Interviewer: The binder covers a loop-rich surface of an archaeal 16S rRNA aminocarboxypropyltransferase, along with the target's C-terminal end.

The target's sequence is: MDLLIYHANQCDPKKCTGRKLARFGIARLTHRISDLRGYLILSPFSERALSPADRYSCRGLAALDCSWAEAERVFERIHANTRALPFLLAANPVNFGRPFRLSTAEALAAALFILGEREQASLVLSKFSWGHTFFELNREPLEEYAAAKDSAEVVRIQSEYI

The starting minibinder, 82 residues in three helices, is: SGKEIKMIEELLEKMIWITKDAVQTLKDYEPFGMLLHVMATIKEKLAEVEEPAKESGKNERLAEELKEAIKEFDEEYKKLMQ

A model of the two together, with the target as the first chain:
Amino acid sequence: MDLLIYHANQCDPKKCTGRKLARFGIARLTHRISDLRGYLILSPFSERALSPADRYSCRGLAALDCSWAEAERVFERIHANTRALPFLLAANPVNFGRPFRLSTAEALAAALFILGEREQASLVLSKFSWGHTFFELNREPLEEYAAAKDSAEVVRIQSEYI
Amino acid sequence: SGKEIKMIEELLEKMIWITKDAVQTLKDYEPFGMLLHVMATIKEKLAEVEEPAKESGKNERLAEELKEAIKEFDEEYKKLMQ
Repeated sequence: MDLLIYHANQCDPKKCTGRKLARFGIARLTHRISDLRGYLILSPFSERALSPADRYSCRGLAALDCSWAEAERVFERIHANTRALPFLLAANPVNFGRPFRLSTAEALAAALFILGEREQASLVLSKFSWGHTFFELNREPLEEYAAAKDSAEVVRIQSEYI
Repeated sequence: SGKEIKMIEELLEKMIWITKDAVQTLKDYEPFGMLLHVMATIKEKLAEVEEPAKESGKNERLAEELKEAIKEFDEEYKKLMQ
């Protein structure tokens, strides 16, 4: 799948996983809001959970690697097609074991895994020494989310892990 | 039963931990994941265990602590949406 990262230049360079993905050619960086058109955009505030049913309904996946003020500007300028990731635990060193604190790379890898792109999900996190731990920590819920038929089933599954 | 009381205790402690982390995540403006759907799930689970939680003084206190954390989450979320 095509991977797009919006506005990675404003993140802490030492902690910005999105820039690392772009350096390896795994994802593209953009500063242009118009480039997001047709992408499935990961947002924690989306009313719709990402599910396998989304696999063939988008140009690719996008992450917003920017402040919330900048994300609001994106949503003001375009009709965004957004999905929220289900409940997962971060493996990155800064937020290890915390919910809601996935790095950009973890968010993209989780989305790819749920969409059935497991090889690409593994490639994304292979660029980080802690990357394999994300799949180990979340193996059971990720396998169940990836087997769900739709968004409603993903939400039902996540309740088992809360 | 004692087994049920312990299961409710563990569930409440986990939901408190998740909710407090969600509050801090909103304050830090770095959320990934499904904040609204996870919080809706937590509110539903609290409603299910609130009455049984009264069978243990500890669980009743944990349920009140969770209510307070949920209120803080709602307040922080409202600030974001203004």

What kind of evidence do we have?

Designer: All structures and outcomes here are computed predictions, and no binding has been measured.

Interviewer: What does Y29Q do? That tyrosine, in the loop after the binder's first helix, rests on target W68.

Designer: The variant ranks better and becomes the template, the design that further edits build on. Glutamine finds no steady partner and some contacts elsewhere disappear, so the contacts don't explain the gain.

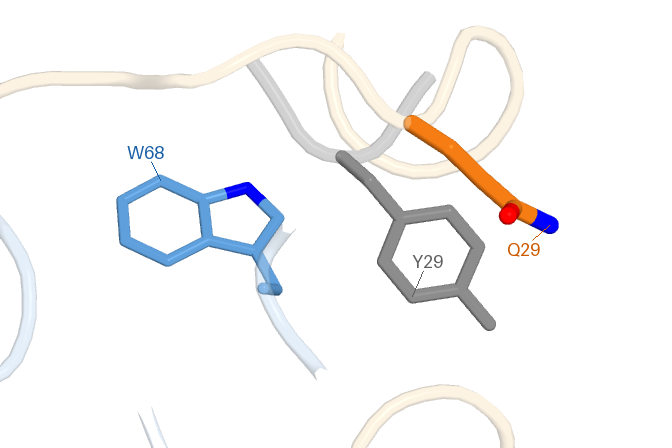
Y29Q beside target W68, with the old side chain gray, the new one orange and target residues blue. Each close-up shows one of several predicted models, with close polar atoms joined by dashes; the discussion ignores those that don't recur across predictions.

Interviewer: In the binder's first helix, D21 forms a salt bridge with target R98 and touches P99. What about D21P?

Designer: That is a predicted loss. Proline keeps neither contact, and binder T25 stops packing against target F100 and R101. Lacking a backbone NH, proline probably distorts the helix.

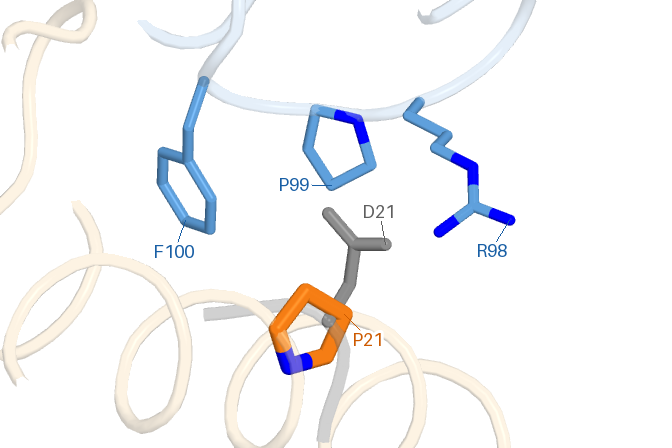
D21P with target R98, P99 and F100.

Interviewer: And D21S, replacing the same salt-bridging aspartate?

Designer: It is predicted to be tolerated, with no gain, so the template stays. Serine lies against target P99 and F100. The salt bridge seems dispensable, which suggests that proline's problem is its backbone.

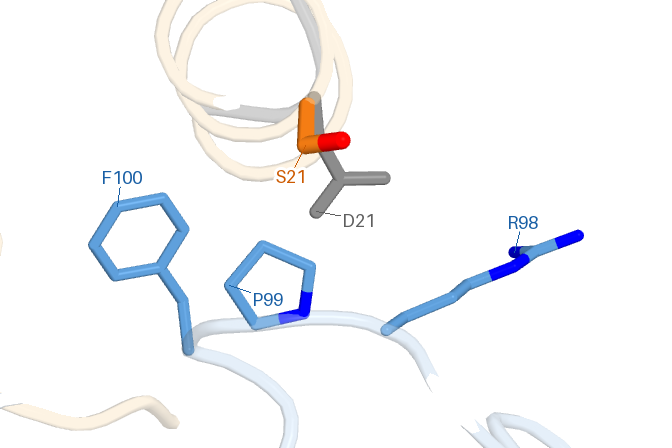
D21S with target R98, P99 and F100.

Interviewer: Q24M changes a first-helix glutamine that only grazes target R101.

Designer: The ranking hardly moves, and glutamine stays. Methionine just brushes target R98 and R101, probably too lightly to matter.

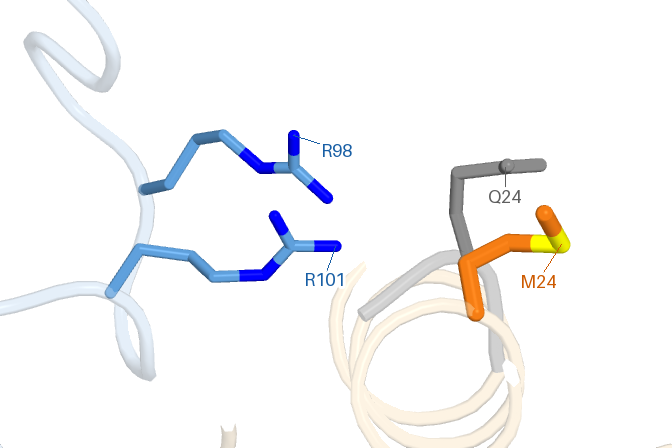
Q24M near target R98 and R101.

Interviewer: In the binder's loop, F32 skims target P44, F100 and R101. How does F32W fare?

Designer: About level with the template, so it isn't kept. Tryptophan meets target L102 and A107 and hydrogen-bonds to the backbone of F100 and L102, but these added contacts bring no evident benefit.

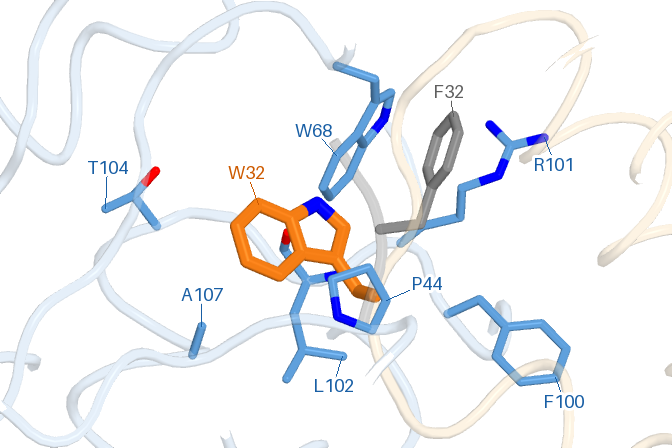
F32W among target residues including F100, L102 and A107.

Interviewer: H37I sits early in the binder's second helix, where histidine has only glancing contact with target S46, A49, A84 and Q158.

Designer: This variant is far more likely to bind, by the model, and becomes the template. Isoleucine nestles against target E47, A49 and A84, with a backbone hydrogen bond to Q158. Binder L35 and L36 also gain backbone hydrogen bonds to target P44. A branched hydrophobic side chain probably fits the small alanines better than a polar ring does, helping the helix settle.

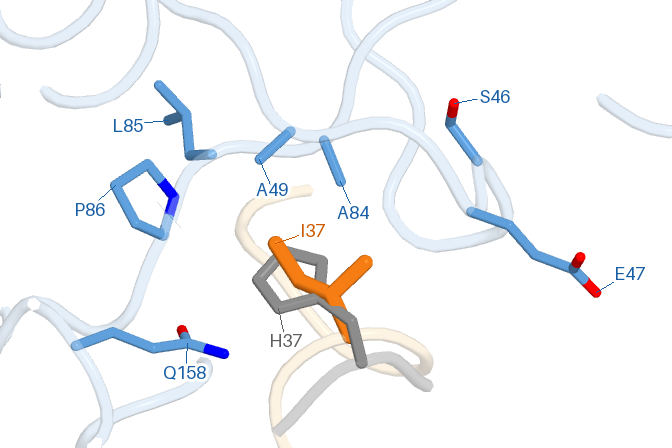
H37I with target E47, A49, A84 and Q158.

Interviewer: Back in the first helix, binder A22 lies against target F100. What happens with A22Q?

Designer: It ranks far worse. Glutamine makes only faint contact with target P99 and F100, and binder T25 loses its packing against target F100 and R101. There appears to be little room where the helix passes that ring.

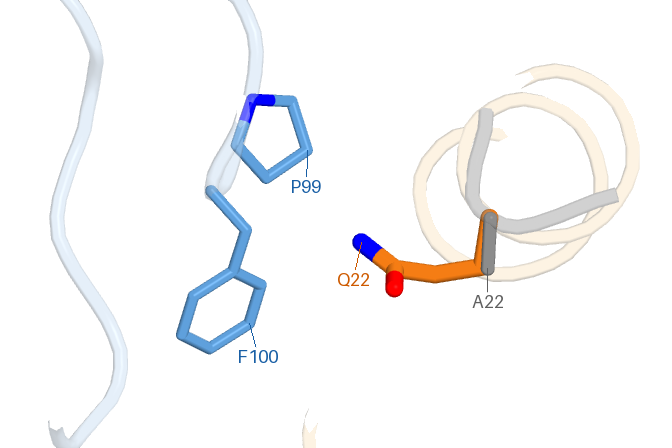
A22Q beside target P99 and F100.

Interviewer: Take D28N, V38N and L80F together. Binder D28, in the first helix, pairs with target R101. Binder V38, in the second, touches target F87 and F100, and binder L80, in the third, touches target F45 and W68.

Designer: The predicted loss is large. The D28 salt bridge goes, while binder F80 retains leucine's partners. Binder N38 keeps target F100 and hydrogen-bonds to Q158, but loses F87. A polar amide in that aromatic patch may be costly, though no edit can be blamed alone.

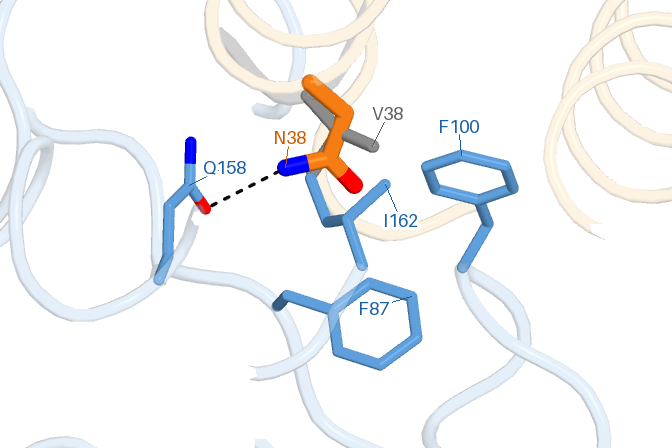
V38N with target F87, F100, Q158 and I162.

Interviewer: How about A22I, P31W and I37R? The alanine touches target F100, the loop proline brushes target W68, F100 and L102, and the isoleucine covers target E47, A49 and A84.

Designer: Together they are predicted to be very damaging. Binder I22 still touches target F100, and binder W31 reaches target P44, but the arginine leaves isoleucine's patch for target V155. Losing that packing or crowding F100 could each contribute.

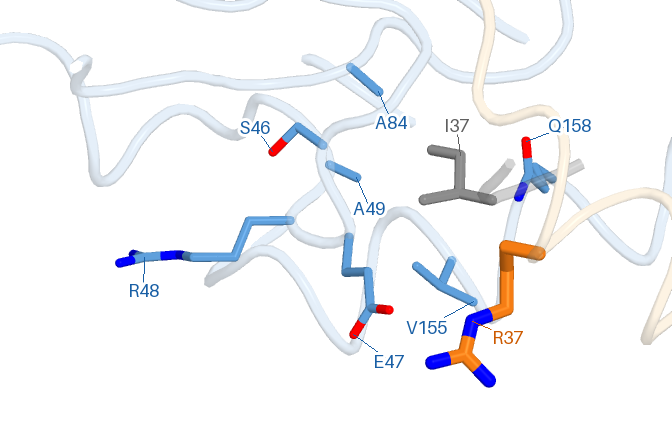
I37R with target residues including E47, A49, A84 and V155.

Interviewer: Another variant combines M15E, Q24E and L80E. In the first helix, the methionine grazes target I162 and the glutamine grazes R98 and R101. The leucine sits against target F45 and W68.

Designer: By the model, it is far less likely to bind. None of the glutamates holds a steady contact, and binder M34 loses target F87, L88 and F100. Putting a charge where leucine covered aromatic rings is a plausible cause, but the edits aren't separated.

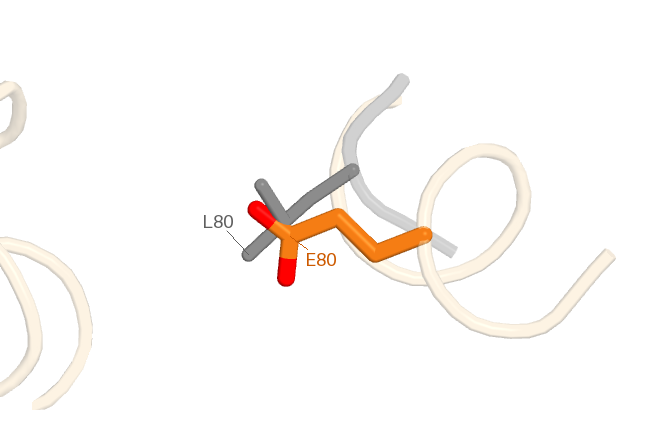
L80E, with the old binder laid onto the new pose and no target residue close enough to draw.

Interviewer: What of D21E, P31G and M34G? The aspartate contacts target R98, P99 and F100. In the loop, the proline skims target W68, F100 and L102, while the methionine spreads over target L85 through L88, F100 and L102.

Designer: This ranks better, and all three enter the template. Glutamate keeps the salt bridge to target R98. Binder G31 makes only light contact, and G34 forms a backbone hydrogen bond with target L85. Binder Q29 now meets target W68, and binder E30 pairs with target R101. The glycines may let the loop adopt a better-fitting shape, although the credit belongs to the set.

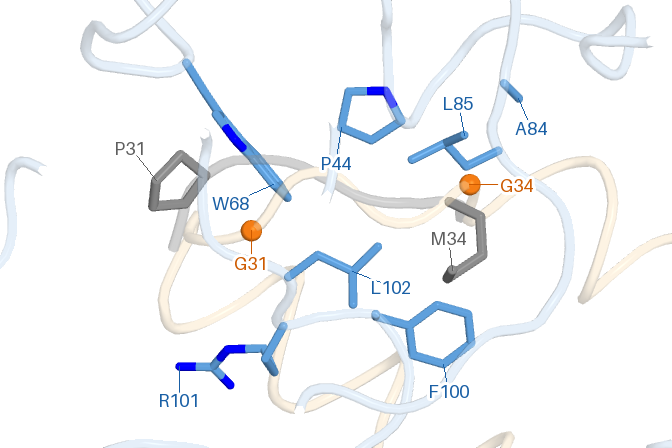
M34G and P31G with target residues including W68, L85, F100 and R101.

Interviewer: I18V shortens a first-helix side chain that touches target F87, F100 and I162.

Designer: The edit is predicted to be tolerated, leaving the template unchanged. Valine gives up target I162 but holds both phenylalanines, which may be enough.

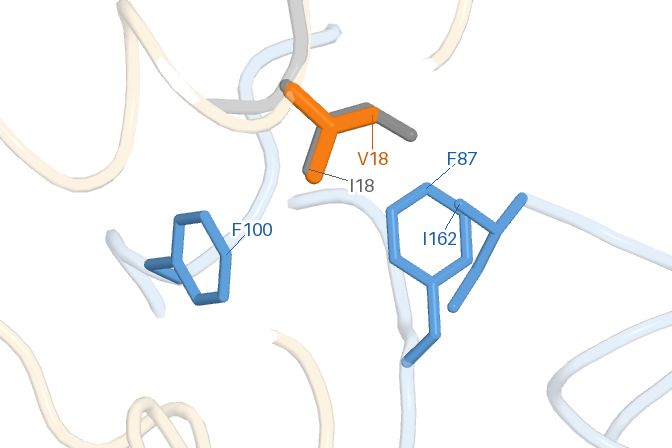
I18V with target F87, F100 and I162.

Interviewer: One turn earlier, binder K14 hydrogen-bonds to the backbone of target Y161 and leans on I162. What does K14F do?

Designer: It ranks about the same, so lysine stays. Phenylalanine contacts target F87 and I162, perhaps offsetting the lost hydrogen bond with hydrophobic packing.

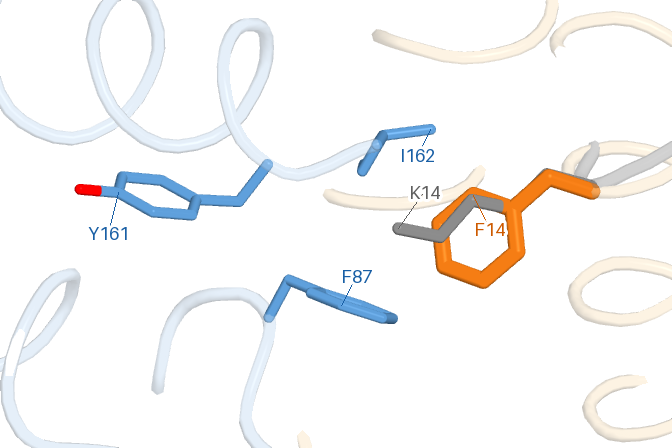
K14F with target F87, Y161 and I162.

Interviewer: And F32Y? In this template, the loop phenylalanine sits against target L64, L102, S103, T104 and A107, with backbone hydrogen bonds to F100 and L102.

Designer: There is no clear predicted change, and it isn't carried forward. Tyrosine preserves those contacts and adds hydrogen bonds to target T104 and the backbone of L64 and D65. These may only repay the cost of taking its hydroxyl out of water.

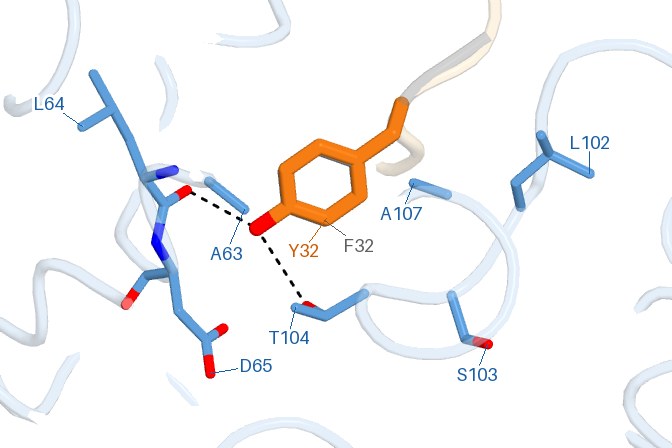
F32Y with target residues including L64, D65 and T104.

Interviewer: G34Y replaces the loop glycine whose backbone bonds to target L85. How does that compare?

Designer: It ranks worse, so glycine remains. Tyrosine covers the same target residues that methionine did and hydrogen-bonds to the backbone of L88 and F100. However, binder F32 loses its backbone bond to target L102, and binder T25 and L26 lose some packing. Bulk here may shift the neighbouring residues out of place.

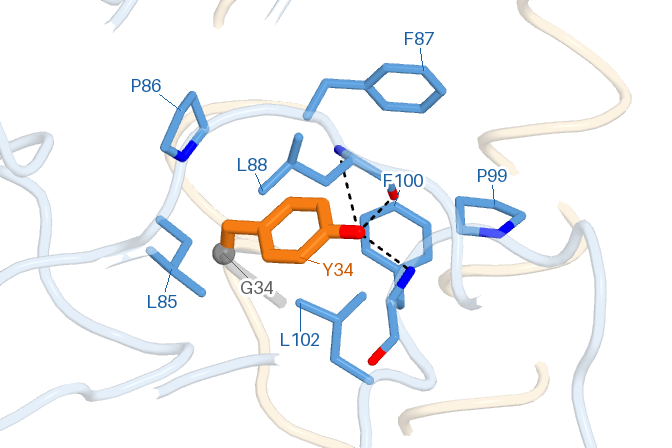
G34Y with target L85 through L88, P99, F100 and L102.

Interviewer: Which design ranks best overall?

Designer: The one carrying D21E, Y29Q, P31G, M34G and H37I. It ranks far better than the start, and its interface is predicted with confidence.

Its sequence is: SGKEIKMIEELLEKMIWITKEAVQTLKDQEGFGGLLIVMATIKEKLAEVEEPAKESGKNERLAEELKEAIKEFDEEYKKLMQ

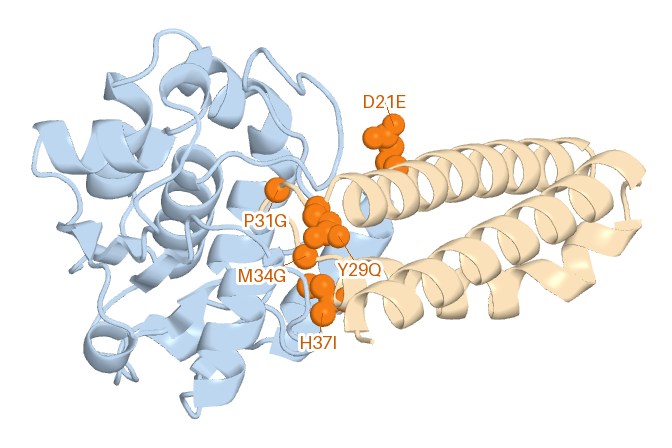
The final complex, with the target pale blue, the binder pale orange and side chains that differ from the start as orange spheres.

Interviewer: So what does this target want from a binder?

Designer: The predictions most clearly favor isoleucine at binder position 37, against target E47, A49 and A84. Around target F87 and F100, they favor a small alanine at binder position 22, isoleucine or valine at 18, and probably a nonpolar residue at 38. Binder L80 covers target F45 and W68, though the evidence for 38 and 80 comes from combined edits.

In the binder's loop, they favor glutamine over tyrosine at 29 and glycine over tyrosine at 34, and accept phenylalanine, tyrosine or tryptophan at 32. That loop and the start of the second helix hydrogen-bond to the target's backbone. Acidic binder residues at 21, 28 and 30 face target R98 and R101, although serine also serves at 21.

The predictions argue against proline at binder position 21 and glutamine at 22 and, less certainly, against charge at 37 or 80 and polarity at 38. Extra contacts alone don't reliably improve the ranking.